The target was a bacterial quercetin 2,3-dioxygenase, an enzyme that uses oxygen to break down the flavonol quercetin.

Target sequence: MQRRKFLSSATMASTVAVTAALGTASSEAKAHDRTEKGFVVKAGQSRFGETTRLGGINPNDIKISARDTDGLLTVFEYLGNEKGGPPLHLHPHQDEIFCVIEGRYLFEVGGEKHQLAAGDTIFLPRQVPHTFAQLTEHGKMIFFFQPSGKMEEFFRKLGTLKSEPSPPEGAQLFADHDMQVVGPPLNVD

The starting design was a 67-residue minibinder: MTVLERQIKYLDELVKKYGKENPEGFKELKEALEEIKEAIKGETTEEEEKEYQLKLAEAFYVAISLM

Modelled complex:
């Protein structure tokens, strides 16, 4: 009998939207890695043509990369096709910002809950536990990390998984990308 | 409050809320939680703290499946 328990597929499917929050890039400060030319990334398209689907159904694409900003900023577009969201977690070294474009979301930050709709923006400071849950069947957000840290790598790795990670794999994935899980996801019946 | 303290607080709350309805399912999780609570009363190394944090992170995934 294996005692290395793992989350059910339904639980990991509910927490696939956790993955909407983070990617990684390791940036050592010695070399400048910043574009000197402005550019446009169209809605639904990614910065380098690379596409990612979280849980197989939720597009989550880089719009502005750490490669463009000397590691100071990364920007994602998330299209959520399911309700729910990630477990409660924190980033020791990244601030996170969400702008809701479509749908409704419940956010928790520092123990306080906030409902957001199209046009709303929330700031999630580093070291403060936070999570969210999509309340509508479909939703769309733009979200940012400053600095980018390992967040582009995190989402790339998560987006390549063939199945939901086991509990130890999921916990390790967060820890490997400078995050820590500190509580359960929000319940959205 | 530290990361470990937050994890313990939230996991205690989950066990209290759902453990009575599913005592067999929560038995091992509760035992692991109490073991870690006892272990951290003394000094812990940075490596031990990280290991406890990972175990408690995993426990949240397990607890969700039991609720």
């Amino acid at each position: 009998m294996q005692r290395r328990k793992f989350l059910s597929s339904a639980t990991m499917a509910s927490t696939v939207a956790v993955t909407a929050a983070l990617g990684t890039a390791s940036s050592e400060a010695k070399a400048h890695d910043r574009t000197e030319k402005g550019f446009v990334v169209k809605a639904g398209q990614s910065r380098f043509g690379e596409t990612t689907r979280l849980g197989g159904i939720n597009p989550n694409d880089i719009k502005i990369s750490a490669r463009d900003t000397d590691g100071l900023l990364t920007v994602f577009e998330y299209l959520g096709n399911e309700k729910g969201g990630p477990p409660l977690h924190l980033h020791p070294h990244q601030d996170e910002i969400f702008c809701v474009i479509e749908g409704r979301y419940l956010f928790e930050v520092g123990g306080e809950k906030h409902q957001l709709a199209a046009g709303d923006t929330i700031f999630l400071p580093r070291q403060v536990p936070h999570t969210f849950a999509q309340l509508t069947e479909h939703g769309k957000m733009i979200f940012f990390f400053q600095p980018s840290g390992k967040m582009e790598e995190f989402f790339r790795k998560l987006g390549t998984l063939k199945s939901e990670p086991s509990p130890p794999e999921g916990a390790q994935l967060f820890a490997d990308h400078d995050m820590q899980v500190v509580g359960p996801p929000l319940n959205v019946d | 409050m530290t990361v470990l303290e937050r994890q313990i607080k939230y996991l205690d709350e989950l066990v209290k809320k759902y453990g009575k309805e599913n005592p067999e399912g929560f038995k091992e999780l509760k035992e692991a939680l109490e073991e870690i609570k006892e272990a951290i009363k003394g000094e812990t190394t940075e490596e031990e703290e990280k290991e406890y944090q990972l175990k408690l992170a995993e426990a949240f995934y397990v607890a969700i499946s039991l609720m």

The site included the target's strand from Q180 to P184, the helical stretch from P167 to A175, and nearby L88, L90 and P129. The binder met it with its first and third helices. All structures and binding outcomes here were predicted by computation, and none is an experimental result. Each variant was compared with the reference, meaning the best design up to that point. Substitutions always refer to the binder.

The first variant changed F to R at position 60, in the third helix, where the ring had lain along target V181, V182, G183 and P184. It was inferior by the score. No reliable binding pose emerged, probably because this nonpolar stretch offered little to compensate a buried charge.

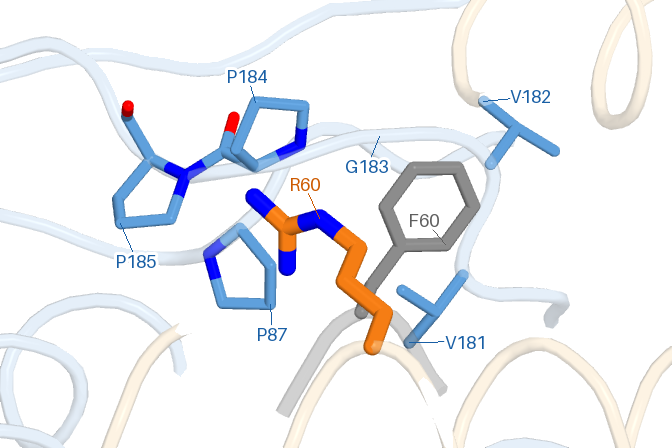
F to R at position 60, overlaid on the reference pose near target V181 to P185, with the old side chain gray, the new one orange and target residues blue. Throughout, dashed lines are the polar contacts of just the one model drawn; the description keeps to bonds found in a majority of the models.

The same ring, resting on target V181 to P184, was next replaced by the substitution F to I at position 60. The score was essentially unchanged. I60 kept target V181, V182 and G183 but not P184, with minor contact shifts elsewhere. A branched hydrocarbon could apparently stand in for the ring. The starting design remained the reference.

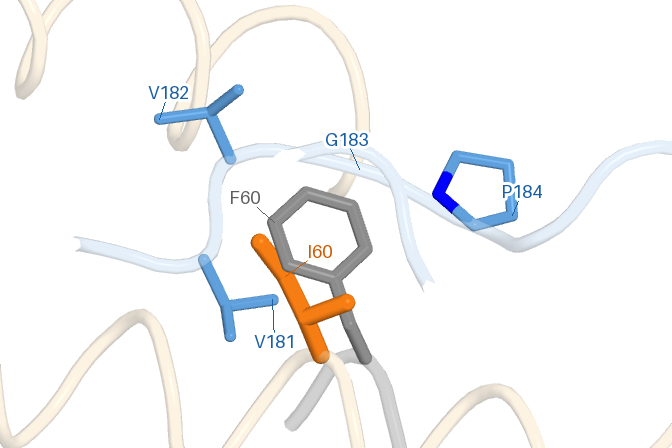
F to I at position 60, with target V181 to P184.

In the first helix, L to R at position 14 replaced a leucine that had rested on target P184. By the score, this variant was inferior. It could not be placed with confidence, and a charged side chain was likely a poor partner for the nonpolar proline ring.

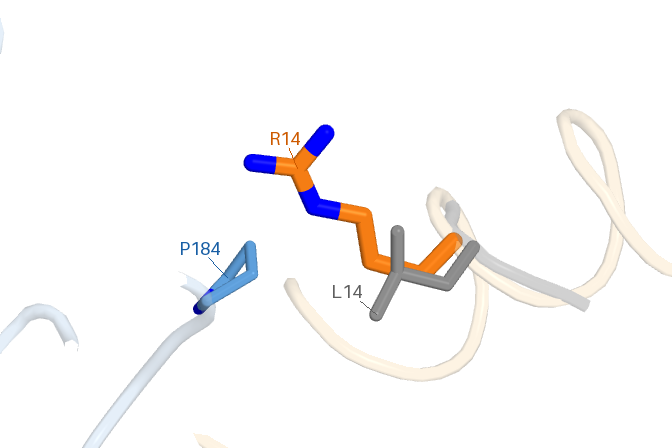
L to R at position 14, overlaid on the reference pose beside target P184.

One variant combined Q to K at position 7, Y to A at position 61 and S to V at position 65. Q7 had hydrogen-bonded to the backbone of target V181 and touched V182, Y61 had covered target P167, G170 and A171, and S65 had grazed target L7. The combination proved inferior by the score, and its pose was uncertain. Losing the glutamine's hydrogen bond or the tyrosine's bulk could have mattered, but the effects could not be separated.

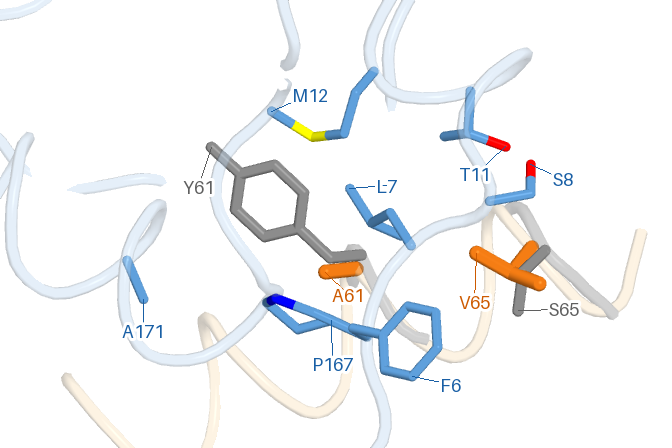
Y to A at position 61 and S to V at position 65, overlaid on the reference pose near target L7, P167 and A171.

E to P at position 58 altered a third-helix residue that had leaned against target P167 and P168. The result was inferior by the score, with no dependable pose. Proline lacks a backbone amide hydrogen and may have distorted the helix, so this said little about the need for glutamate itself.

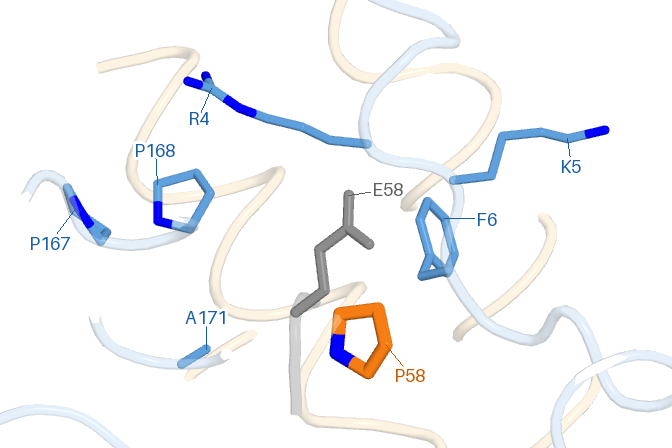
E to P at position 58, with target P167, P168 and A171.

R to Y at position 6 exchanged a first-helix arginine whose contact had been target P129. This variant was far superior by the score and became the reference. Y6 kept P129 and also reached target L90 and V182, while binder V3 gained contact with L90. The broad ring probably fitted this nonpolar cluster more fully than a flexible, charged chain had.

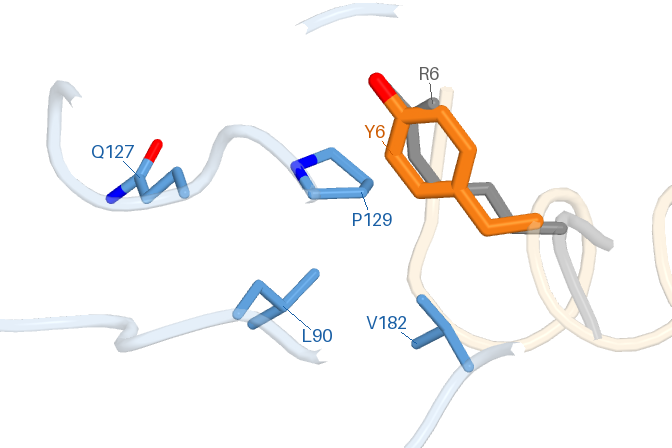
R to Y at position 6, with target L90, Q127, P129 and V182.

Y to R at position 10, L to V at position 54 and I to V at position 64 were then made together. The old residues had touched target L88, target A171 and Q172, and target P185, respectively. The variant was about level with the reference by the score and was not adopted. R10 formed a salt bridge with target E108, V54 only skimmed the surface, and V64 met target P184 and P185. Binder V3 and Y6 both lost target L90, so gains and losses may have cancelled.

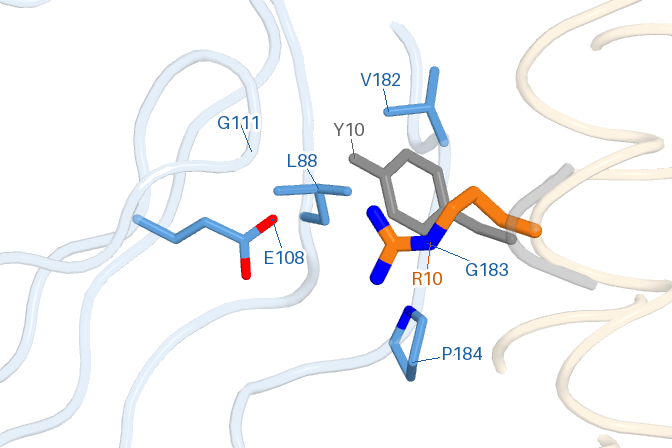
Y to R at position 10, with target L88, E108 and V182 to P184.

With Y to L at position 61, the residue replaced had been lying on target P167, G170, A171 and F174. The new design was superior by the score and took over as the reference. L61 gave up F174, held the other three and added target P87, while binder A57 regained contact with target V181. A compact nonpolar side chain may have let the third helix settle more snugly.

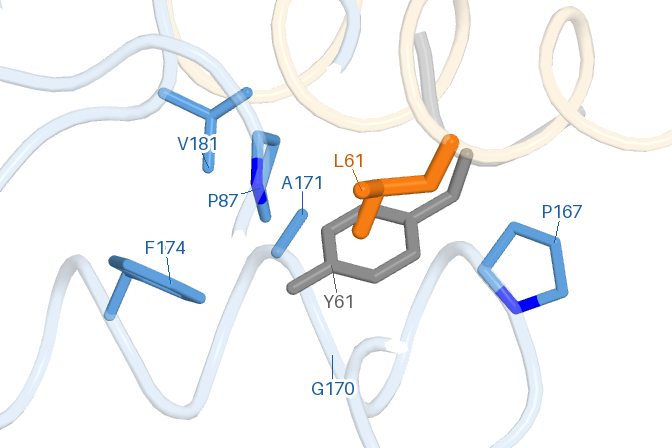
Y to L at position 61, with target P87, P167, G170, A171, F174 and V181.

Y to D at position 10 removed the ring that had sat against target L88. By the score it was far inferior. D10 made only glancing contact with target L88, V182 and G183. The short side chain probably left that surface uncovered, and it brought a negative charge near target E108, with which arginine had paired.

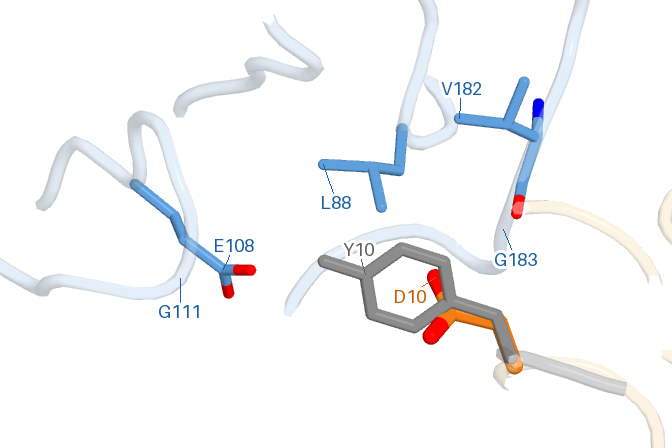
Y to D at position 10, with target L88, E108, V182 and G183.

V to A at position 62 shortened a side chain that had touched target P167. This design came out far inferior by the score. A62 still touched P167, so the contacts did not explain the size of the drop. Valine's branches may have provided a closer fit or supported the binder's own packing.

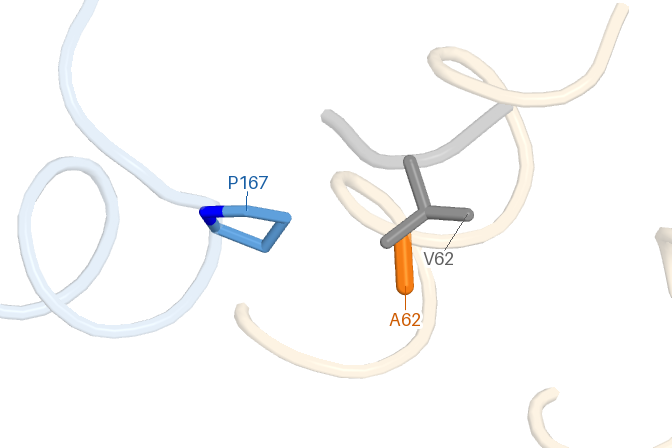
V to A at position 62, beside target P167.

The next variant carried V to T at position 3, Q to N at position 53 and F to I at position 60. V3 had contacted target L90 and Q180, Q53 had just brushed Q180, and F60 had spanned target V181 to P184. Together they were superior by the score, and all three entered the reference. T3 and N53 kept much the same contacts, while I60 narrowed to target V182 and G183. Binder Y10 gained target G183 and binder I64 gained P184, suggesting a small resettling along the strand. No single substitution could be credited, and isoleucine alone had made little difference earlier.

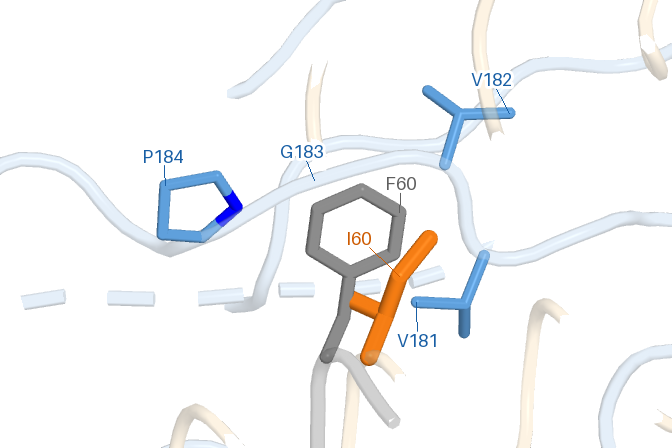
F to I at position 60, with target V181 to P184.

Y to L at position 10 was combined with S to A at position 65 and L to M at position 66. Y10 by then covered target L88, V182, G183 and P184, whereas S65 and L66 had no lasting contact with the target. The outcome was far inferior by the score, and no trustworthy pose was found. Loss of the tyrosine's broad coverage was the likeliest cause, although it was not tested alone here.

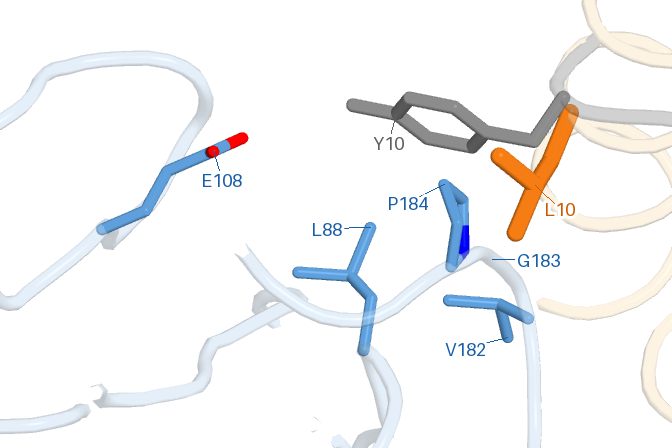
Y to L at position 10, overlaid on the reference pose near target L88, E108 and V182 to P184.

Another variant joined Y to F at position 10, L to F at position 66 and M to S at position 67. Of the old residues, only Y10 had consistently touched the target, at L88 and V182 to P184. This set was far inferior by the score. F10 retained only target L88 and P184, and binder T3 and Y6 lost target L90, although binder Q7 and N53 gained hydrogen bonds to target Q180. The tyrosine hydroxyl may have helped position the first helix, but the two terminal substitutions could also have contributed.

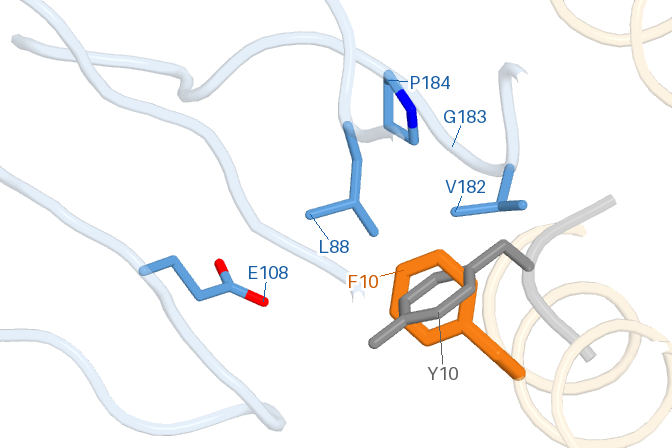
Y to F at position 10, with target L88, E108 and V182 to P184.

L to I at position 14 revisited the leucine resting on target P184. The score hardly moved, and leucine was kept. I14 touched the same proline, as binder M67 now did too. Given the earlier arginine result, nonpolar character seemed to matter more here than exact shape.

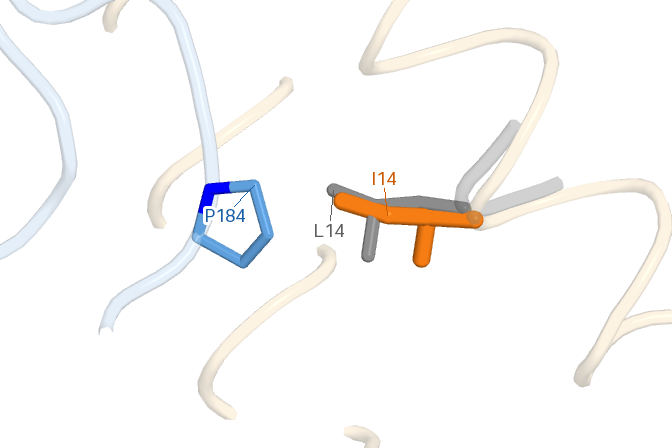
L to I at position 14, beside target P184.

I to Y at position 60 replaced the isoleucine sitting on target V182 and G183. The score ranked it far inferior, and the complex had no convincing pose. Phenylalanine had been accommodated in earlier designs, so the likely difficulty was the hydroxyl, which added length and polarity against a nonpolar surface.

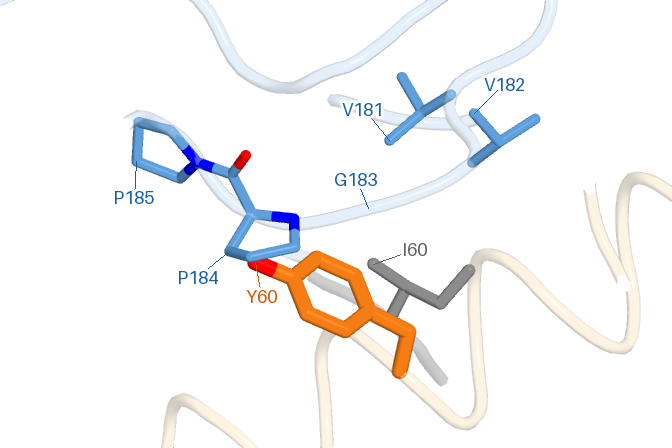
I to Y at position 60, overlaid on the reference pose near target V181 to P185.

L to M at position 66 changed a residue near the binder's end that had made no persistent target contact. It was comparable by the score, and the reference stood. M66 also stayed clear of the target. This suggested that the earlier drop in the variant containing M66 had come from position 10 or 65.

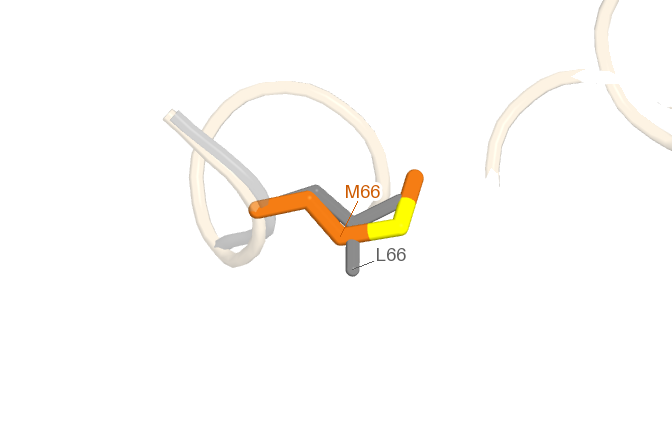
L to M at position 66, with no target residue close enough to be drawn.

V to T at position 62 swapped the valine touching target P167. The two designs were roughly tied by the score, so valine stayed. T62 kept that contact, and binder L61 regained target P87. Threonine has valine's branched shape and alanine does not, which suggested that shape and size counted for more here than polarity.

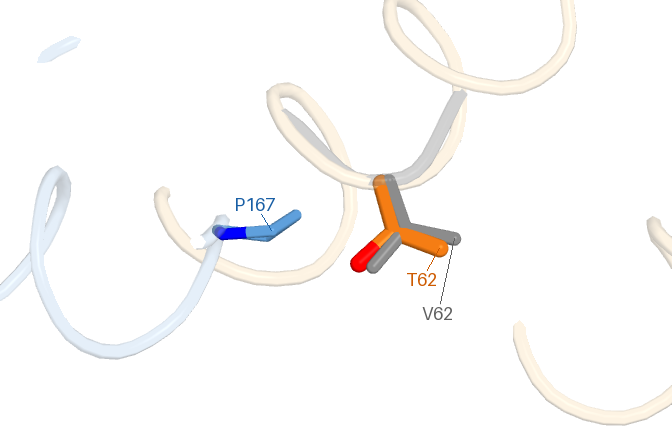
V to T at position 62, beside target P167.

The best design overall carried R to Y at position 6, Y to L at position 61, V to T at position 3, Q to N at position 53 and F to I at position 60. It was far superior to the starting design by the score, and its interface was predicted with confidence.

Final sequence: MTTLEYQIKYLDELVKKYGKENPEGFKELKEALEEIKEAIKGETTEEEEKEYNLKLAEAILVAISLM

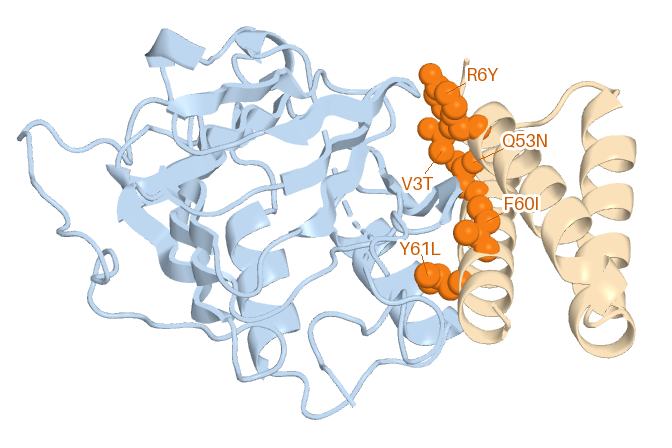
The final complex, with the target pale blue, the binder pale orange and the side chains that differ from the start as orange spheres.

Overall, the predictions favored close, largely nonpolar packing from both helices. In the first helix, they favored tyrosine at position 6 against target L90, P129 and V182, tyrosine at position 10 across target L88 and V182 to P184, and leucine or isoleucine at position 14 on target P184. Binder Q7 supplied a hydrogen bond to the backbone of target V181, though its value was never isolated.

In the third helix, the predictions favored isoleucine or phenylalanine at position 60 over target V182 and G183, leucine at position 61 against target P167, G170 and A171, and valine or threonine at position 62 on target P167. Binder L54, E58 and I64 lined the edges. The choices to avoid, by these predictions, were arginine at position 14 or 60, tyrosine at 60, aspartate at 10, alanine at 62 and proline at 58. Leucine and phenylalanine at position 10 were also suspect, although each was tried only alongside other substitutions.